# Tuning a helical minibinder against a DUF3127 protein

The target is a DUF3127 domain-containing protein from Flavobacteriales. Its binding site lies mostly on β-strands and adjoining loops, where exposed aromatic side chains sit among charged and polar ones.

The target sequence, which may be one domain of the protein: MEVLGRVKVINPVQQVSASFKKRELVVTTEEQYPQHILIEFTQDKTDLLNNYNIGEQVKVSINLRGREWVNPQGETKYFNSIQGWRIEKVQAETPAAGAPQMPPMPPAAAFEPATNFNEEEHDDLPF

The starting design, a 71-residue minibinder: SARAKYVRAMRELFEEMGREVGAEEIARMFLREFERALEQYEDDEEEIEGDASEYYLIFAYIVEEVRRAQQ

Co-folded model of the target and the binder:
Amino acid sequence: MEVLGRVKVINPVQQVSASFKKRELVVTTEEQYPQHILIEFTQDKTDLLNNYNIGEQVKVSINLRGREWVNPQGETKYFNSIQGWRIEKVQAETPAAGAPQMPPMPPAAAFEPATNFNEEEHDDLPF
Amino acid sequence: SARAKYVRAMRELFEEMGREVGAEEIARMFLREFERALEQYEDDEEEIEGDASEYYLIFAYIVEEVRRAQQ
Repeated sequence: MEVLGRVKVINPVQQVSASFKKRELVVTTEEQYPQHILIEFTQDKTDLLNNYNIGEQVKVSINLRGREWVNPQGETKYFNSIQGWRIEKVQAETPAAGAPQMPPMPPAAAFEPATNFNEEEHDDLPF
Repeated sequence: SARAKYVRAMRELFEEMGREVGAEEIARMFLREFERALEQYEDDEEEIEGDASEYYLIFAYIVEEVRRAQQ
């Protein structure tokens, strides 16, 4: 899957533990209703962002991952993450990468759990 | 191995995060779940890394829920 858009945020590398690091990228899609897509890069992939700046037009290759977790009350929670594994600058001409390659559905924020009882958007986590 | 590397990394992370909010037993149980999930992969470091990232995000949510309940 690929996300095409303009770099909005590049956070510094976060050393989460001695052996695990991550880095956050936010890309704003260039469509009628722009989306701010949070993409996580981990370990050696954090270095992929070193040569990028806010405002650059990029194509980001991602894996959309999801998992369920049952809390102690027996409720099933669903989590989505968008994990980046490649980023490249978009050239002024687009001979090879013009078509959208993502599903039309918006990705969920990586740090916000999806809930089974709340339709997306209706319960809204407005931050 | 990739499995051993990530189990060690996540053990350190979950134990520290769990200790911060008094959820050490939850941290141990979650680490076992992660370890068990990795058994489904042969030697695919990219899949293992992806699972580690997912488990970190879930555990960060759990810690925040515990922290909120203490307030």

Binder helix 3 supplies most of the interface. Its acidic beginning faces target Lys45, Arg65 and Arg67, and its later turns meet target Trp69 and Phe79. Helix 1 rests against the target's Val16 to Phe20 stretch. All structures and binding outcomes described here come from computation rather than measurement.

Each step mutates the current lead, the best design so far, and is judged against it.

## Step 1: E54R and I62W

Together, E54R and I62W in helix 3 are strongly disfavored by the calculation. In the starting design, Glu54 forms salt bridges with target Arg65 and Arg67, while Ile62 rests on target Trp69. The variant has no reliable predicted pose. Repulsion between arginines is a plausible cause, although the bulky tryptophan may contribute. The starting design remains the current lead.

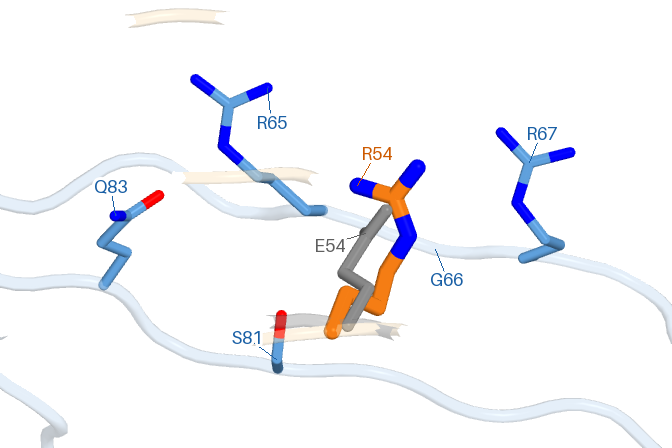
E54R, with the old side chain in gray, the new one in orange, and target residues including Arg65 and Arg67 in blue. The close-ups each come from a single predicted structure, whose polar contacts are dashed; the text counts only contacts that most of the models share.

## Step 2: E12R and I58D

E12R in helix 1 joins I58D in helix 3, and the calculation heavily disfavors the pair. Binder Glu12 only grazes the target, whereas Ile58 nestles against target Arg67, Trp69 and Phe79. The variant cannot be placed with confidence, probably because a carboxylate would have to shed water to occupy this largely aromatic patch. Neither mutation is kept.

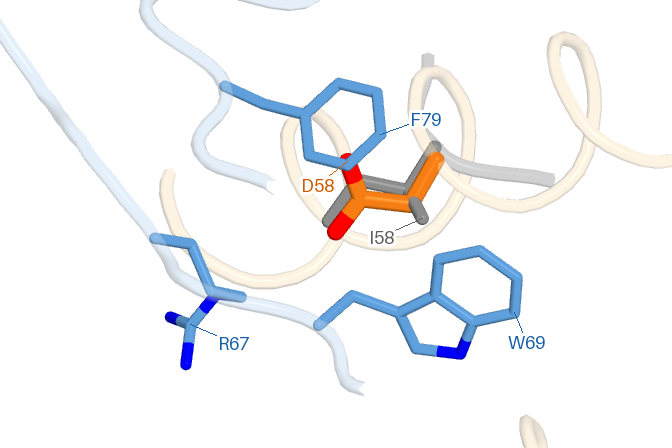
I58D, laid onto the earlier design's pose, beside target Arg67, Trp69 and Phe79.

## Step 3: E54D

E54D alone is about neutral in the calculation. The shorter acid keeps the salt bridge to target Arg65, but loses the bridge to Arg67 and a hydrogen bond to the Gly66 backbone. New hydrogen bonds to target Ser81 and Gln83 may compensate. The current lead keeps Glu54.

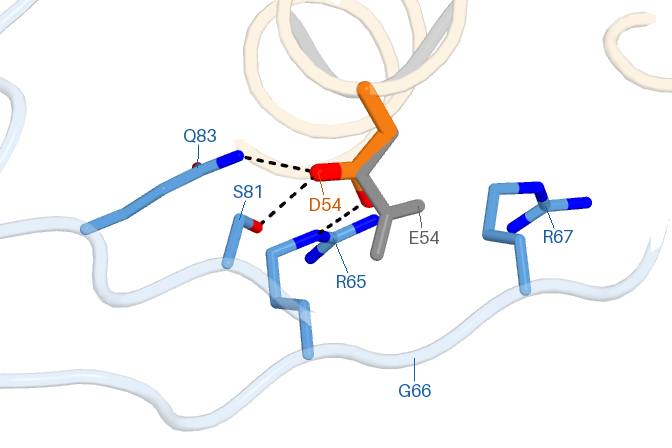
E54D among target Arg65, Gly66, Arg67, Ser81 and Gln83.

## Step 4: E47K and G50E

The combination of E47K and G50E, early in helix 3, is disfavored. Binder Glu47 pairs with target Arg65, but lysine finds no lasting partner. The new Glu50 preserves glycine's backbone hydrogen bond to target Gln83 and adds a bond to Asn63, while binder Leu57 meets target Glu40. These gains apparently fail to offset the lost salt bridge or the added bulk, and the pair is dropped.

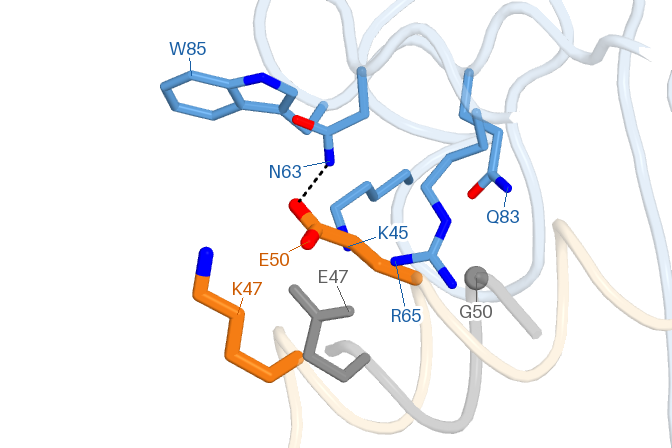
G50E and E47K near target Asn63, Arg65 and Gln83.

## Step 5: G50R

G50R by itself is disfavored by the calculation. The backbone hydrogen bond to target Gln83 disappears, and the new positive charge lies near target Arg65. Binder Tyr6 also loses touch with target Gln43, and binder Glu54 loses its bond to target Gly66. Charge and size may both disturb how the helix sits, so Gly50 stays.

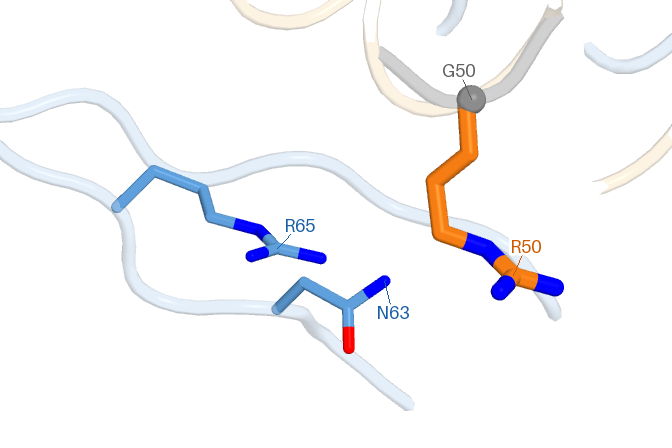
G50R beside target Asn63 and Arg65, with the old binder laid onto the new pose.

## Step 6: E49Y and I62T

With E49Y and I62T in helix 3, the design is disfavored. Binder Glu49 normally hydrogen-bonds to target Thr42 and forms a salt bridge with Lys45. Tyrosine removes that charge, while threonine offers target Trp69 less nonpolar surface than isoleucine does. No dependable pose emerges to separate these possible causes, and the current lead stands.

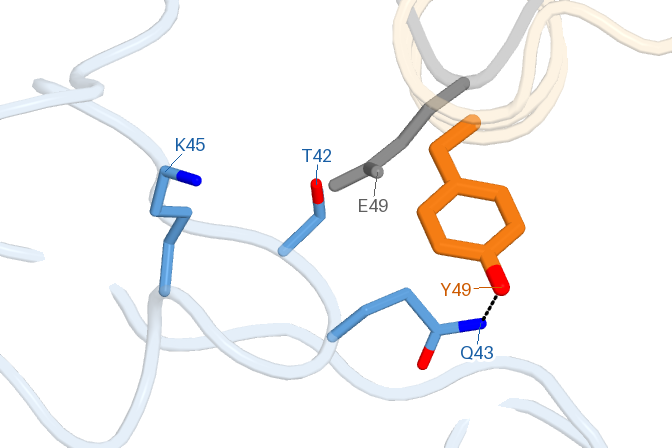
E49Y with target Thr42, Gln43 and Lys45.

## Step 7: L13F and Y55M

L13F in helix 1 and Y55M in helix 3 leave the prediction essentially unchanged. Binder Phe13 keeps leucine's contact with target Val16, though not Ser17. Binder Met55 still lies against target Arg67, without tyrosine's hydrogen bond. Elsewhere, binder Ser53 gains a bond to target Thr42, and binder Ile58 slips off target Trp69. Both mutated positions seem to tolerate other nonpolar side chains, but neither change is adopted.

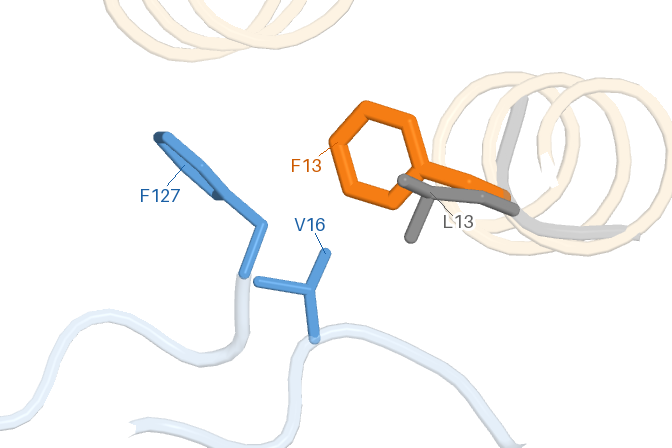
L13F with target Val16 and Phe127, the old binder overlaid on the new pose.

## Step 8: Y41F and I58L

Y41F, in a binder loop, and I58L are jointly disfavored and set aside. Both are conservative, yet the pose becomes uncertain. Because binder Tyr41 only brushes target Arg65, suspicion falls on position 58. The patch formed by target Arg67, Trp69 and Phe79 may need isoleucine's β-branched shape as well as its hydrophobicity.

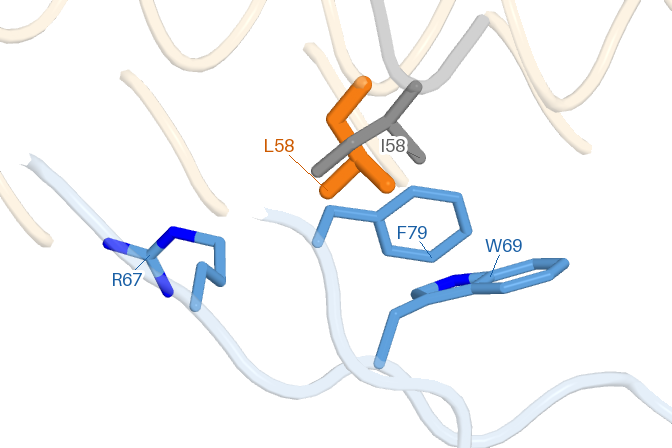
I58L against target Arg67, Trp69 and Phe79.

## Step 9: S53Y

S53Y, in helix 3, is strongly favored by the calculation. Serine scarcely reaches target Phe20, Thr42 and Gln83. Tyrosine packs against all of them, and also against target Lys22 and Glu40, with which it forms hydrogen bonds. The ring appears to fill vacant space while carrying its hydroxyl out to polar partners. Binder Glu12 also gains a hydrogen bond to target Ser19. This mutation alone accounts for the gain, and the variant becomes the current lead.

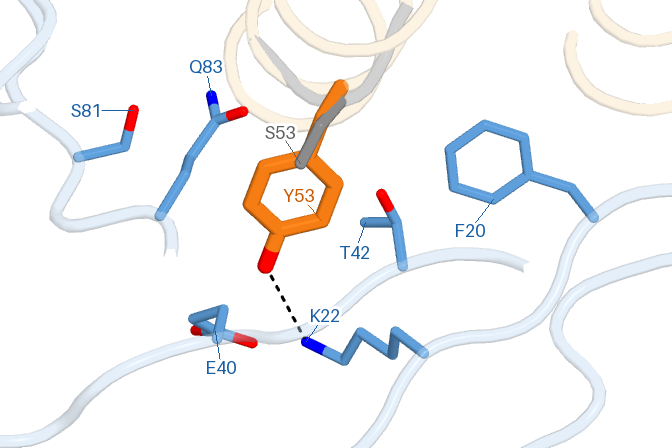
S53Y among target Phe20, Lys22, Glu40, Thr42, Ser81 and Gln83.

## Step 10: Y56E and I62R

Adding Y56E and I62R to helix 3 is sharply disfavored. In the current lead, Tyr56 covers target Val16 and Ile62 meets target Trp69. Both mutations put charge against nonpolar surface, which may be why no trustworthy pose is found. Both are discarded.

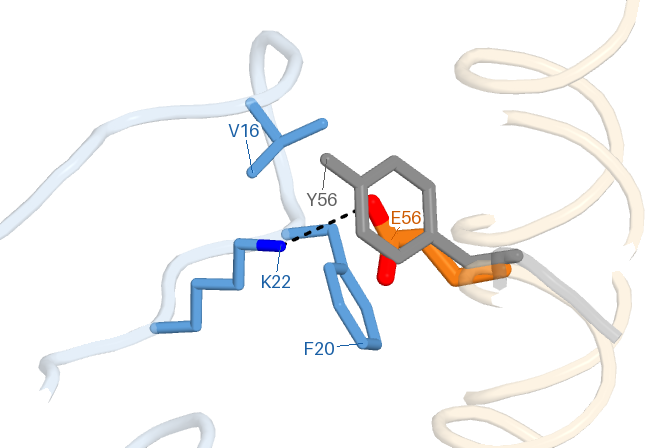
Y56E near target Val16, Phe20 and Lys22.

## Step 11: Y41E and I58K

Y41E with I58K is disfavored by a wide margin. Binder Tyr41 lies at the fringe of the interface, while Ile58 sits among target Arg67, Trp69 and Phe79. The variant lacks a convincing pose, but lysine would bring positive charge next to that arginine. As with aspartate and leucine, losing isoleucine's fit is the likelier problem. The current lead is unchanged.

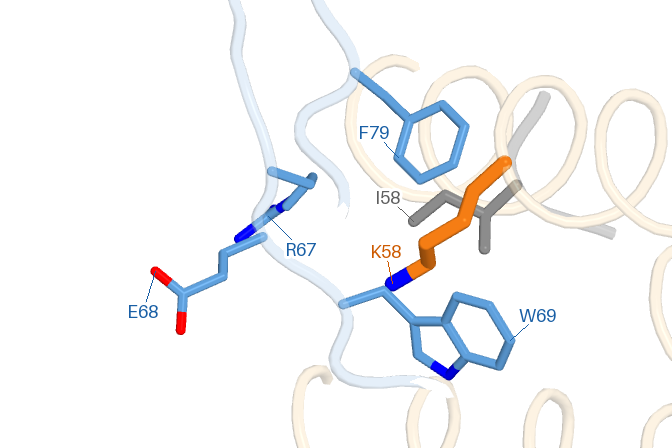
I58K beside target Arg67, Glu68, Trp69 and Phe79.

## Step 12: F30W and Y55F

F30W in helix 2 and Y55F in helix 3 are together favored by the calculation. Binder Phe30 hardly reaches target Trp69 in the current lead, whereas the larger tryptophan packs against it. At binder position 55, the ring rests on target Arg67 with or without its hydroxyl. The added aromatic contact is an attractive explanation, though neither mutation is tested alone. Both are carried forward.

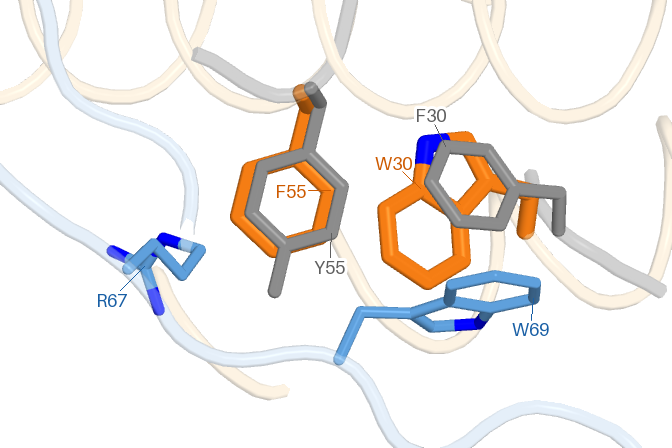
F30W and Y55F with target Arg67 and Trp69.

## Step 13: L13I

L13I is neither favored nor disfavored. Isoleucine touches target Val16, Ser17 and Phe20 just as leucine does, suggesting that branching matters little here. Nearby, binder Tyr6 gains contacts with target Phe20 and Gln43, while binder Glu12 loses a bond to the backbone of target Ser19. Leu13 stays in the current lead.

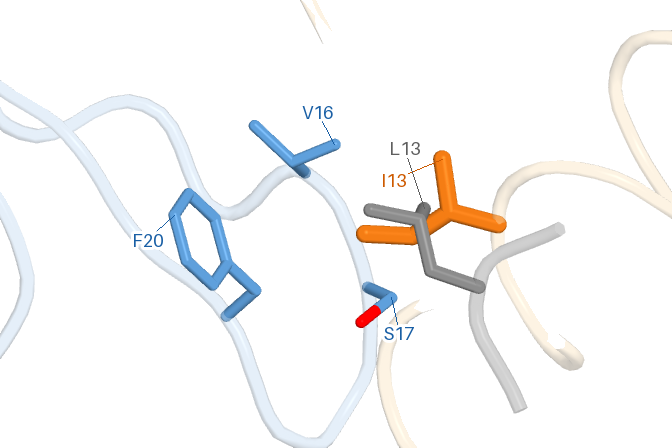
L13I against target Val16, Ser17 and Phe20.

## Step 14: E49Y and I62L

Pairing E49Y with I62L is strongly disfavored. Binder Leu62 still meets target Trp69, and Tyr49 hydrogen-bonds to target Thr42 and the Gly84 backbone. However, target Lys45 loses its salt bridges to binder positions 49 and 46, and binder Tyr53 no longer packs against target Phe20 and Lys22. The new hydrogen bonds seem a poor exchange, although I62L may share the blame. Neither mutation is retained.

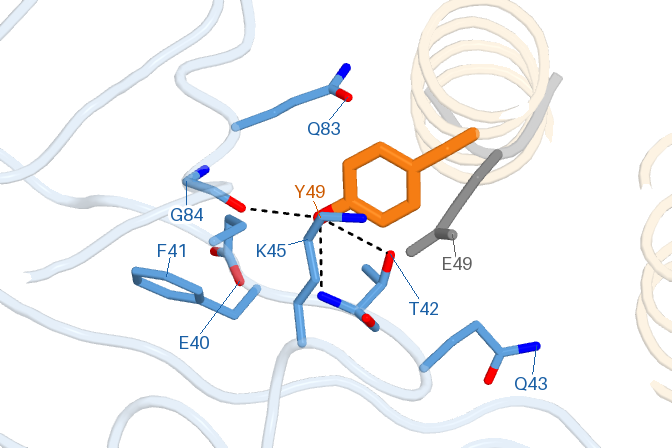
E49Y near target Thr42, Gln43, Lys45 and Gly84.

## Step 15: Y6F and L13K

Y6F and L13K both alter helix 1, and the calculation strongly disfavors the result. Binder Phe6 keeps its contact with target Gln43 and adds Phe20. Binder Lys13 bonds to the backbone of target Val16 but gives up leucine's contact with Phe20. The pose shifts, and binder Glu12 loses its hydrogen bonds to target Ser19. Since position 13 tolerates phenylalanine and isoleucine, the charge is the more probable culprit. The current lead holds.

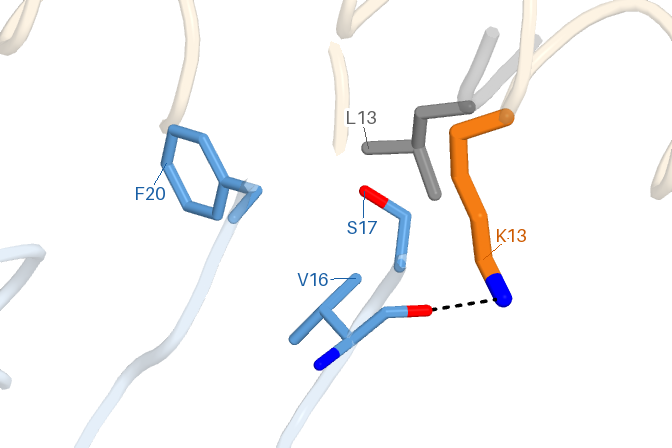
L13K with target Val16, Ser17 and Phe20.

## Step 16: E46R and Y61R

E46R and Y61R, far apart on helix 3, are heavily disfavored and left behind. The first removes a salt bridge to target Lys45, leaving an arginine that merely skims target Asn63. The second replaces a ring spanning target Trp69 and Phe79 with a side chain that reaches only Phe79. Either loss could matter.

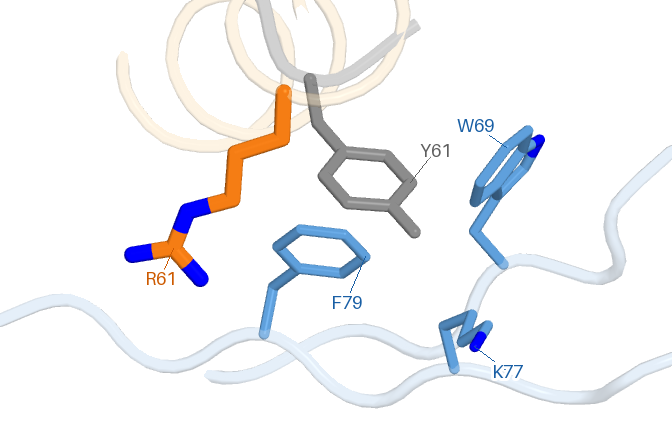
Y61R beside target Trp69, Lys77 and Phe79.

## Step 17: G50R and F55Y

G50R combined with the reversion F55Y is disfavored. This time binder Arg50 keeps the backbone bond to target Gln83 and packs against Asn63, Arg65 and Gln83, but its charge again lies close to target Arg65. Binder Tyr55 contacts target Arg67 as phenylalanine does. The result agrees with step 5, suggesting that extra packing does not rescue arginine here. Neither mutation is kept.

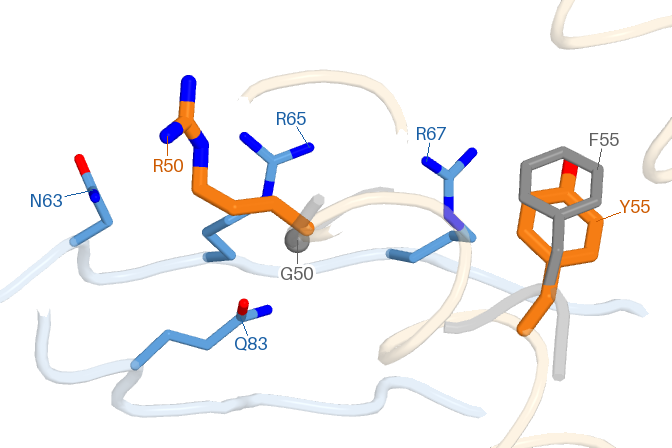
G50R and F55Y with target Asn63, Arg65, Arg67 and Gln83.

## Step 18: A9E and G50A

A9E in helix 1, together with G50A, is disfavored by the calculation. Binder Glu9 packs against target Ser19, which alanine only grazes, but binder Glu12 loses its hydrogen bonds to that serine. Binder Ala50 retains the backbone bond to target Gln83 and touches Arg65. The contacts do not settle which mutation is responsible, and both are dropped.

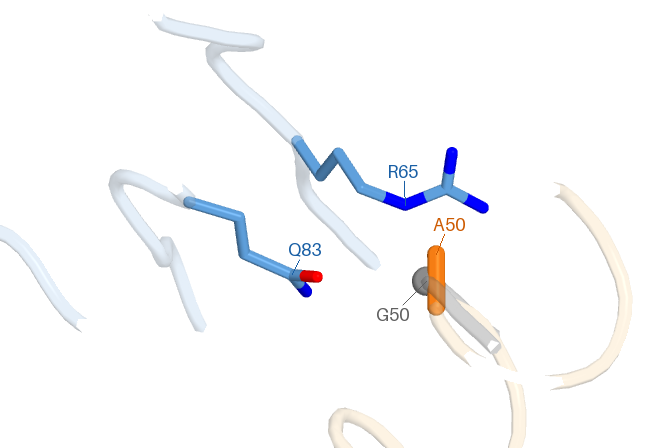
G50A next to target Arg65 and Gln83.

## Step 19: A9I and E54M

A9I and E54M are favored as a pair. Binder Ile9 reaches farther than alanine and packs against target Ser19 and Phe20. Binder Met54 gives up glutamate's salt bridges but lies across target Arg65, Gly66, Arg67, Phe79, Asn80 and Ser81. Binder Asp51 also loses its bridge to target Arg65. Broader packing plausibly outweighs these ion pairs, which carry a desolvation cost, but the credit cannot be divided between the mutations. Both enter the current lead.

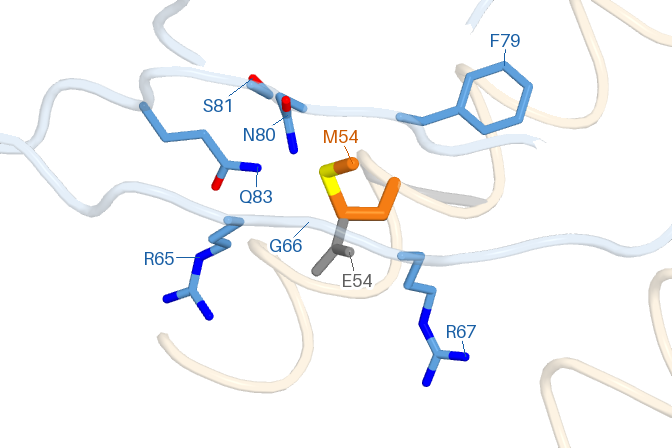
E54M among target Arg65, Gly66, Arg67, Phe79, Asn80 and Ser81, with the old binder laid onto the new pose.

## What this target wants from a binder

The best design carries A9I, F30W, S53Y, E54M and Y55F. The calculation strongly favors it over the start and models its interface with confidence.

Its sequence: SARAKYVRIMRELFEEMGREVGAEEIARMWLREFERALEQYEDDEEEIEGDAYMFYLIFAYIVEEVRRAQQ

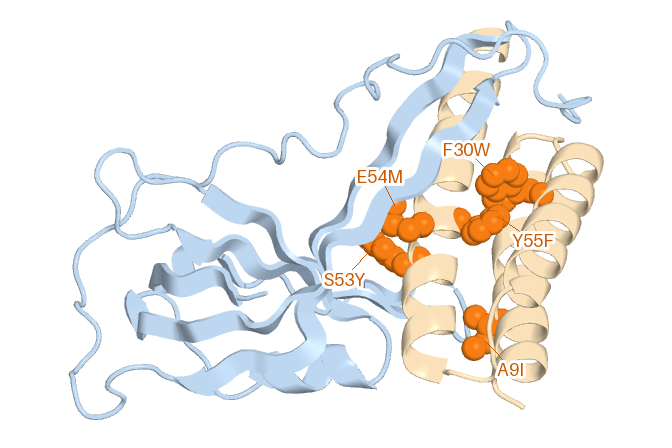
The whole final complex, with the target in pale blue, the binder in pale orange, and side chains that differ from the start as orange spheres.

The predictions favor a binder whose helix 3 packs closely against the target's strands. The clearest preference is for tyrosine at position 53, with its ring beside target Phe20 and its hydroxyl toward Lys22 and Glu40. At binder position 54, either acid serves, and methionine is favored in company with Ile9. Around target Arg67, Trp69 and Phe79, the favored binder presents nonpolar and aromatic side chains: Trp30, Phe55, Ile58, Tyr61 and Ile62. Binder Ile9, Leu13 and Tyr56 cover the target's Val16 to Phe20 stretch, with position 13 accepting several hydrophobic shapes.

Early in helix 3, the predictions favor keeping acids at positions 46, 47, 49 and 51, opposite target Lys45, Arg65 and Arg67, and glycine at position 50. They argue against positive charge near those basic residues, against charge on the nonpolar patches, and against replacing binder Ile58 even with leucine, though most of these cautions rest on paired mutations.